The target was a DUF4258 domain-containing protein from Hymenobacter, possibly just one domain of it. The site spanned a helical patch bearing arginines, neighbouring strands, and loops near the C-terminus. The binder was a nanobody, numbered here sequentially along its chain.

Target sequence: MFNCRSVEVKAHAAQRMYERDISRAEVEFVLLNGQVIIEYLNDEPLPSFLLLAFPHGRPIHLLVGHDASTHHCALITVYQPDPKIWSDDFTKKLSSL

Starting nanobody: QVQLVESGGGLVQAGGSLRLSCAASERKSSFDAMGWFRQAPGKEREFVAAIILYSDRTDYADSVKGRFTISRDNNKNTISLQMNSLKPEDTAVYYCAALKYPDGDYSDDDFDHWGQGTQVTVSS

All structures and binding effects came from a prediction model, not from laboratory measurements. Each variant was built on, and compared with, the best design so far, called the parent sequence.

The first variant, Y54V with S55T and R57N in CDR2, ranked worse. Tyr54 had rested against the target's Ile85, Lys93 and Leu94, Ser55 had grazed that area, and Arg57 had formed a salt bridge with the target's Asp82. The variant could not be placed reliably, and no single edit could be blamed.

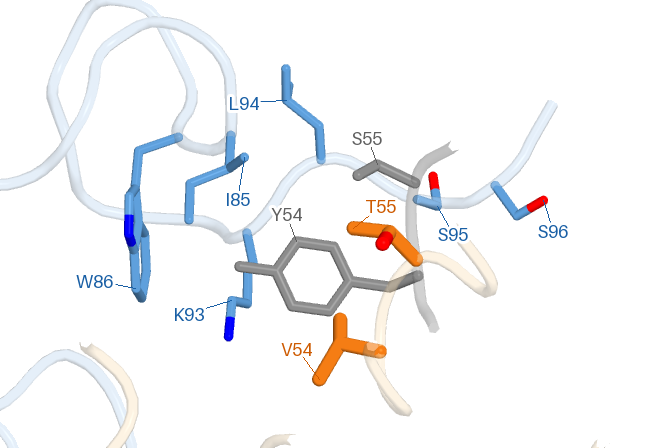
Y54V and S55T near the target's Ile85, Lys93 and Leu94, with old side chains gray, new ones orange and target residues blue. These views use one predicted model apiece and draw its polar contacts as dashes; a bond that most other predictions lack is treated as absent in the text.

Combining S55G with the CDR3 edits D103L and D105V was predicted to weaken binding. Asp103 had hydrogen-bonded to the target's His12 and Thr77 and paired with its Arg16 and Arg20, while Asp105 also paired with Arg20. Leucine and valine offer neither charge nor side-chain hydrogen bonds, a plausible reason the pose became uncertain.

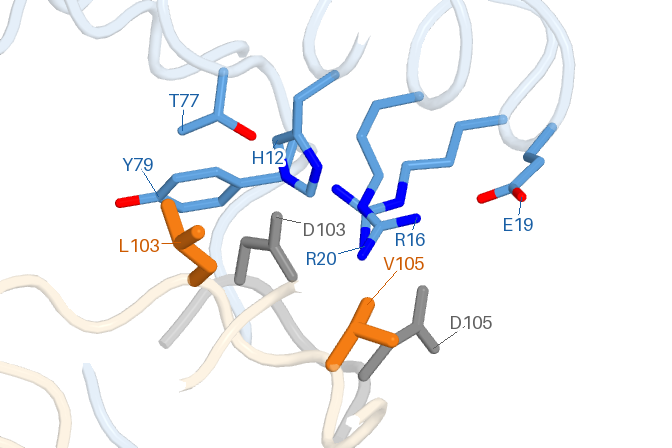
D103L and D105V laid onto the earlier pose, by the target's His12, Arg16 and Arg20.

Y54F with D56G was predicted to be harmless, ranking about level. Phe54 kept a ring against the target's Ile85 and Lys93, though it lost Leu94. The backbone hydrogen bond to the target's Ser96 passed from binder position 54 to Ser55, and Gly56 made no lasting contact. The tyrosine hydroxyl seemed dispensable here.

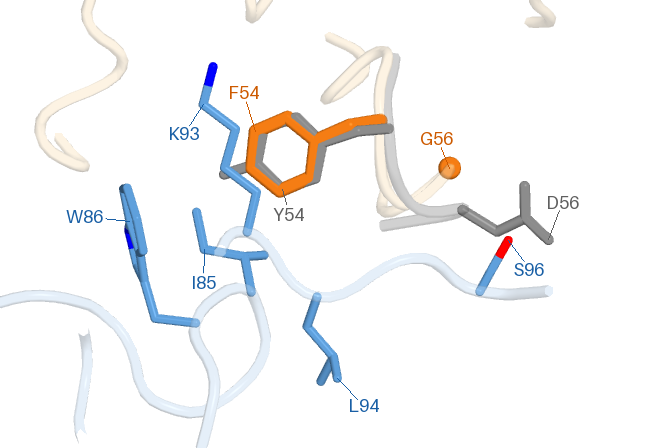
Y54F and D56G near the target's Ile85, Lys93 and Ser96.

D110S, in CDR3, was inferior by the score. Asp110 had hydrogen-bonded to the target's His12 and formed a salt bridge with its Arg16. Serine is shorter and neutral, and this parent sequence apparently could not spare those interactions, since the modelled pose became unreliable.

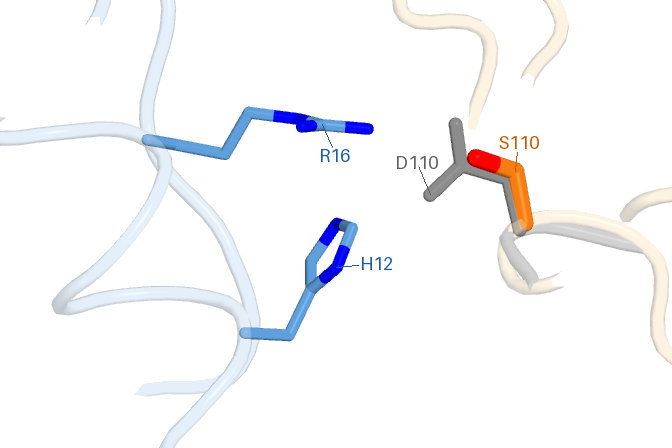
D110S laid onto the earlier pose, beside the target's His12 and Arg16.

The CDR3 pair K100E and D105N was predicted to be harmful, leaving the pose in doubt. Lys100 had paired with the target's Asp43, which a glutamate would be expected to repel. Asn105 removed a charge that had been awkwardly close to the target's Glu19, but also attracted its Arg20.

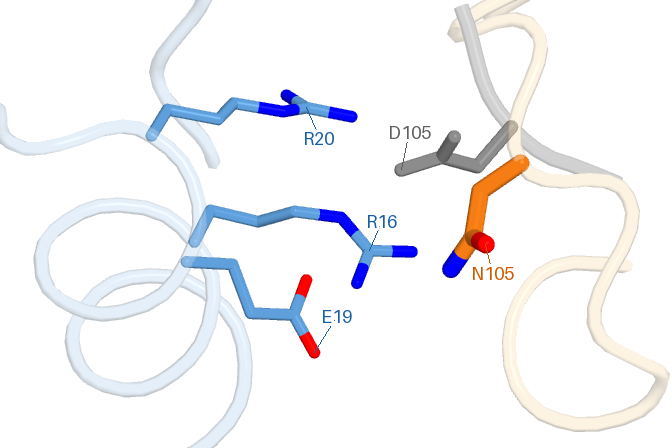
D105N laid onto the earlier pose, near the target's Arg16, Glu19 and Arg20.

R57I together with S107N ranked better and became the parent sequence. Ile57 gave up the salt bridge to the target's Asp82 but stayed against its Ile85, a natural partner for a hydrophobic side chain. Asn107, in CDR3, only brushed the target's Arg16, as serine had. The binder's Asp56 also gained a hydrogen bond to the target's Ser96. Neither edit could be credited alone.

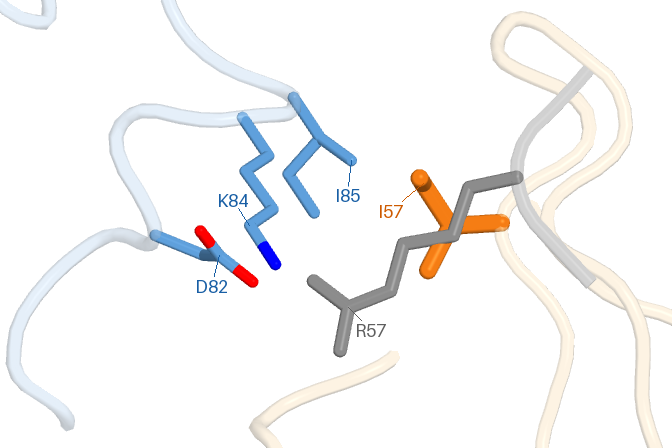
R57I beside the target's Asp82, Lys84 and Ile85.

P102F, in CDR3, was predicted to strengthen binding and was carried forward. Proline had only skimmed the target's Tyr79, whereas phenylalanine reached its Ile85. Covering more of that nonpolar side chain probably explained the gain. The binder's Ile57 also picked up the target's Lys84, while Tyr54 slipped off Leu94.

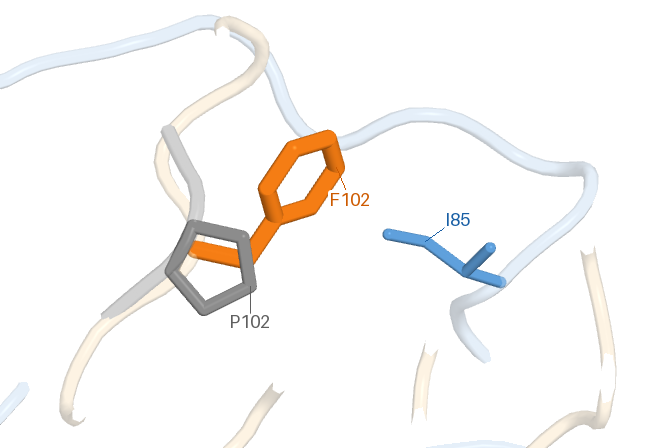
P102F next to the target's Ile85.

The trio I57F, F102D and D110T ranked far worse, with no dependable pose. It put a bulkier ring where Ile57 had met the target's Lys84 and Ile85, a charge where Phe102 had covered Ile85, and a neutral residue where Asp110 had paired with the target's Arg16. Any of these could have contributed.

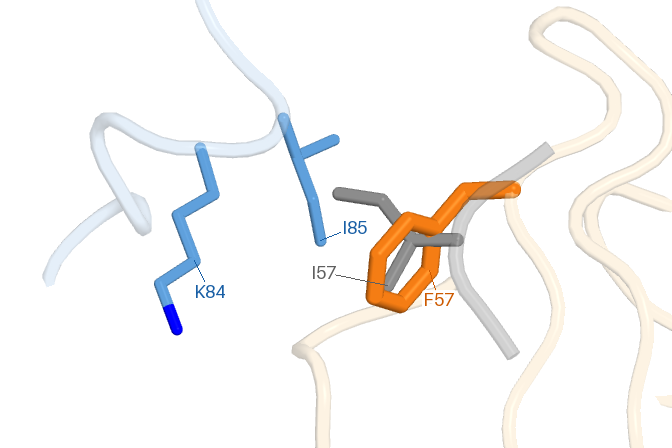
I57F beside the target's Lys84 and Ile85.

D105W was predicted to weaken binding. Tryptophan lay against the target's Arg20 in place of a salt bridge, and the binder's Asp103 lost its packing with the target's Thr77. Attraction to the arginine was apparently worth more than relief from the target's nearby Glu19.

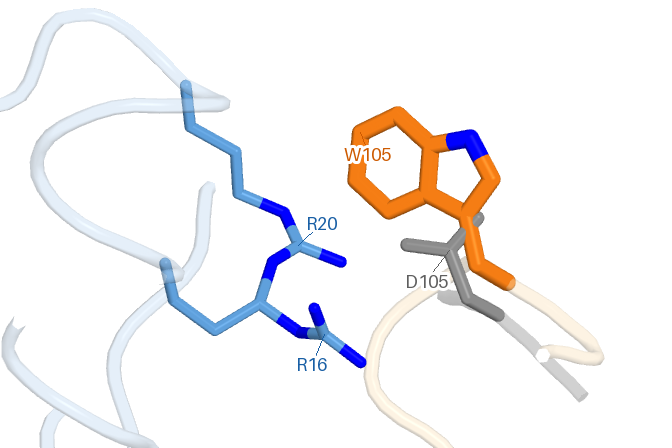
D105W near the target's Arg16 and Arg20.

D56S paired with D105N was far inferior by the score. Asp56 had touched and hydrogen-bonded to the target's Ser96, and Asp105 had paired with its Arg20. With both acids neutralized the model found no convincing placement, and their separate costs remained unknown.

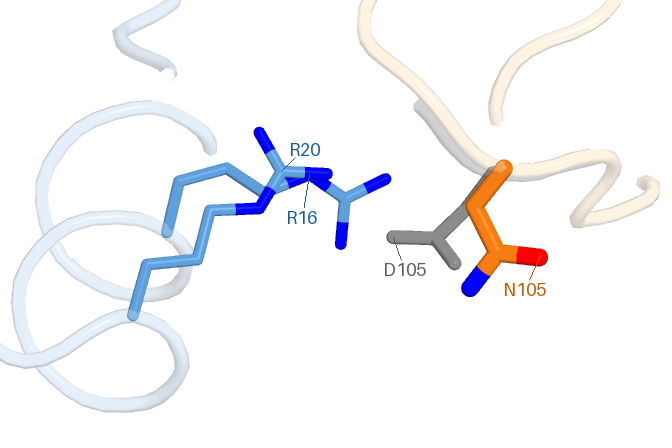
D105N laid onto the earlier pose, by the target's Arg16 and Arg20.

D110S, tried again on the current parent sequence, ranked about the same. Ser110 lost the target's His12 and traded the Arg16 salt bridge for a hydrogen bond, while the binder's Asn107 also bonded to Arg16. The edits adopted since the first attempt may have made this charge less necessary.

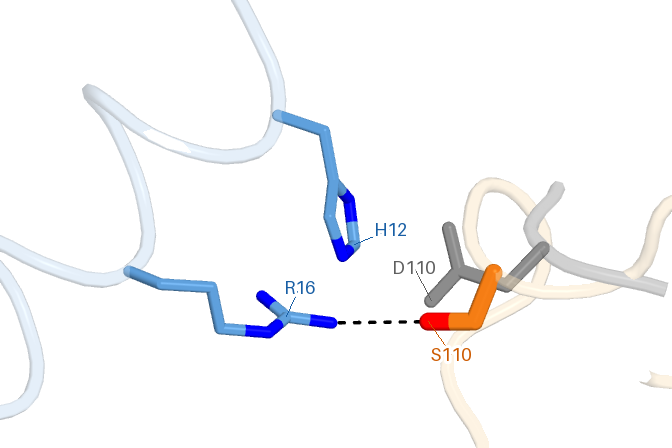
D110S beside the target's His12 and Arg16.

Y101N, in CDR3, was predicted to be very harmful. Tyr101 had nestled against the target's Tyr40, Asp43 and Leu63 and hydrogen-bonded to Asp43 and Ser48. Asparagine can make hydrogen bonds but lacks the ring's reach and nonpolar surface, which likely explained why the pose became unreliable.

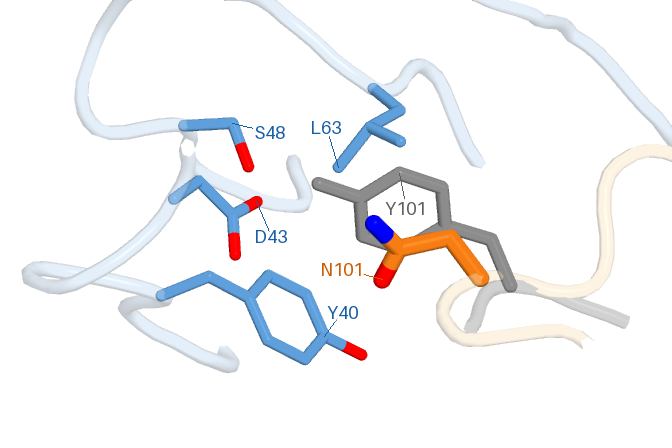
Y101N laid onto the earlier pose, among the target's Tyr40, Asp43, Ser48 and Leu63.

D56T with G104L ranked far worse. Asp56 had bonded to the target's Ser96, and Gly104, in CDR3, had lightly touched its Arg20. Leucine may have crowded the site or restricted the loop, but without a trustworthy pose the cause stayed unclear.

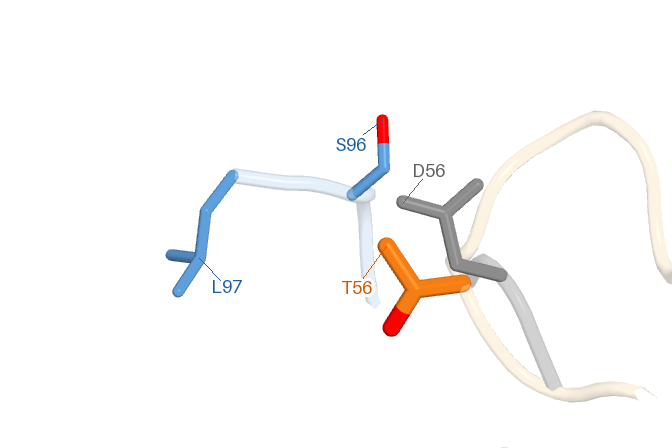
D56T near the target's Ser96 and Leu97.

F102I plus G104Q was inferior by the score. Ile102 still met the target's Ile85, and Gln104 lay against its Arg20 and Tyr79 and bonded to the Gln80 backbone. However, the binder's Asp103 and Asp56 lost hydrogen bonds to the target's His12 and Ser96, respectively. The new contacts seemed not to repay the disturbance.

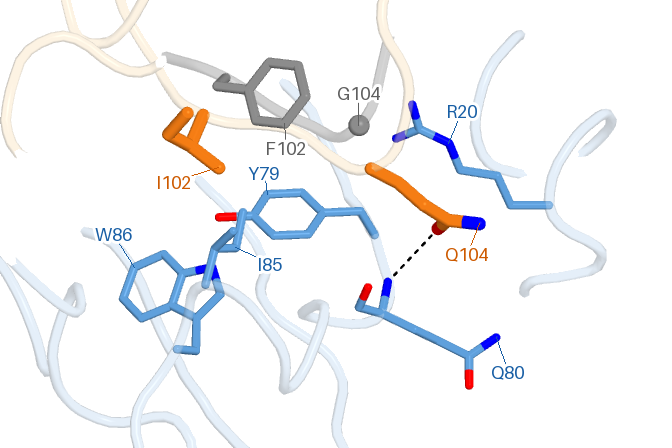
F102I and G104Q near the target's Arg20, Tyr79, Gln80 and Ile85.

Together, S55I, L99I and D110S were predicted to be helpful, giving a new parent sequence. Where serine had hardly reached, Ile55 settled against the target's Ile85 and Leu94. Position 99, in CDR3, made no steady contact before or after. Ser110 hydrogen-bonded to the target's Arg16, and the binder's Asp109 took over the salt bridge. As D110S alone had just been neutral, the added hydrophobic contact was a plausible source of the gain, though S55I was never isolated.

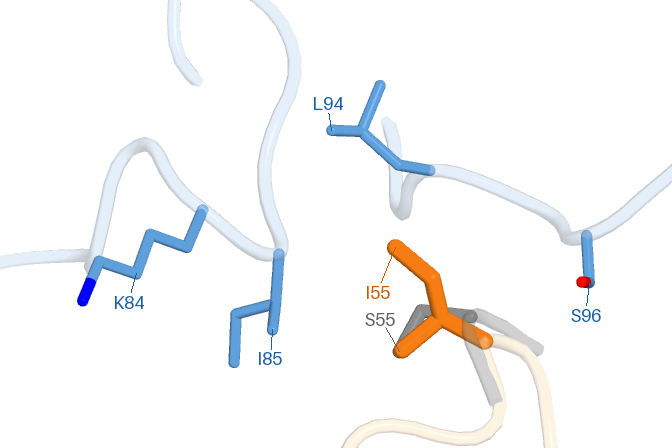
S55I near the target's Lys84, Ile85 and Leu94.

S30N, in CDR1, left the ranking essentially unchanged and was not kept. Neither serine nor asparagine engaged the target consistently, so there was little to gain or lose.

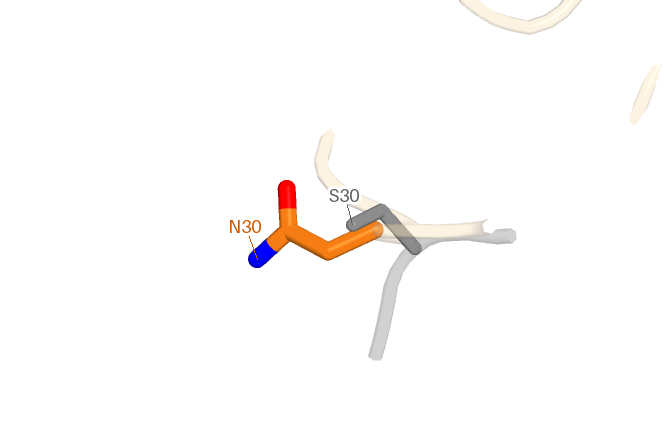
S30N, with no target residue close enough to be drawn.

Y54G with F102R was predicted to weaken binding greatly, and the pose was uncertain. Glycine removed the ring lying against the target's Lys93 and Leu94, while arginine put a charge where Phe102 had covered its Ile85. Both edits plausibly stripped away useful nonpolar contact.

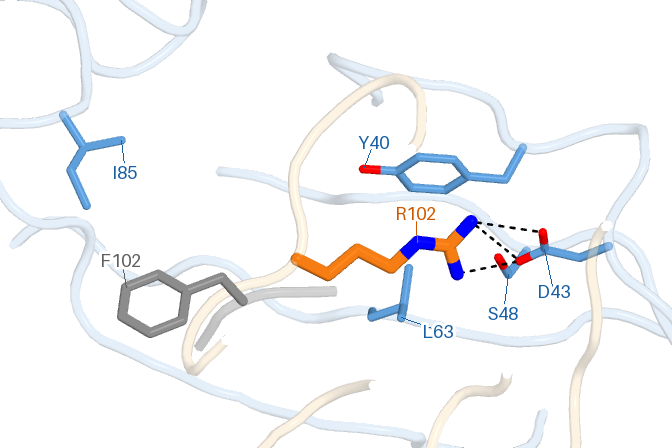
F102R with the target's Tyr40, Asp43, Leu63 and Ile85.

Y54P, D105G and D109N together ranked far worse, with no reliable placement. Tyr54 had shared a backbone hydrogen bond with the target's Ser96, and proline lacks both the aromatic ring and a backbone NH. The other edits removed Asp105's salt bridges to the target's Arg16 and Arg20 and Asp109's to Arg16. The blame could not be divided.

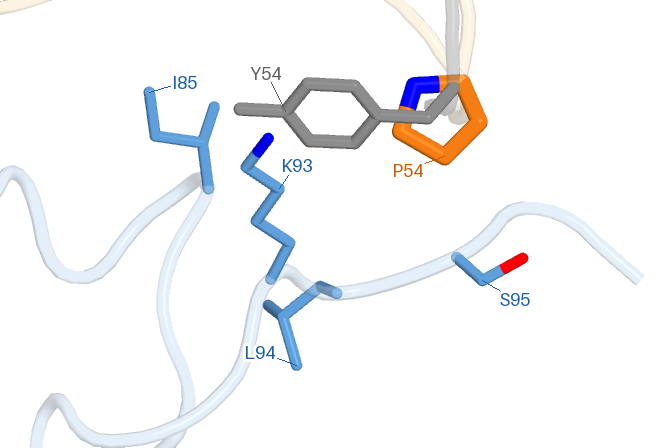
Y54P laid onto the earlier pose, near the target's Ile85, Lys93 and Leu94.

The best design overall carried S55I, R57I, L99I, P102F, S107N and D110S. It ranked far better than the start, with a moderately confident predicted interface.

Final nanobody: QVQLVESGGGLVQAGGSLRLSCAASERKSSFDAMGWFRQAPGKEREFVAAIILYIDITDYADSVKGRFTISRDNNKNTISLQMNSLKPEDTAVYYCAAIKYFDGDYNDDSFDHWGQGTQVTVSS

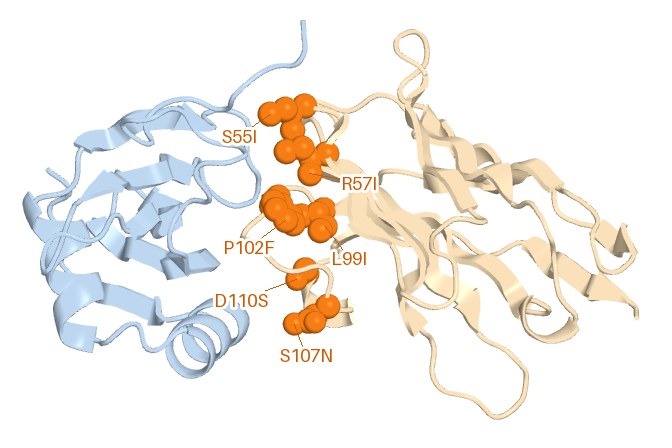
The final complex, with the target pale blue, the binder pale orange and the changed side chains as orange spheres.

For this target, the predictions favored an acidic CDR3 facing the helical arginines. The binder's Asp103 and Asp105 paired with the target's Arg16 and Arg20, and Asp109 added support at Arg16, while position 110 tolerated serine only in later parent sequences. Beside these acids, the binder's Tyr101 supplied a large, hydrogen-bonding ring for the target's Tyr40, Asp43, Ser48 and Leu63. The binder's Lys100 and Asp32 complemented the target's Asp43 and Lys93, respectively.

Around the target's Lys84, Ile85, Lys93 and Leu94, the predictions favored nonpolar binder side chains: an aromatic ring at 54, isoleucines at 52, 55 and 57, and phenylalanine at 102. They argued against shrinking Tyr101 or removing the charge at 105. On the weaker evidence of combined edits, they also discouraged losing the ring at 54, reversing the charge at 100, charging 102, neutralizing 103 or enlarging Gly104.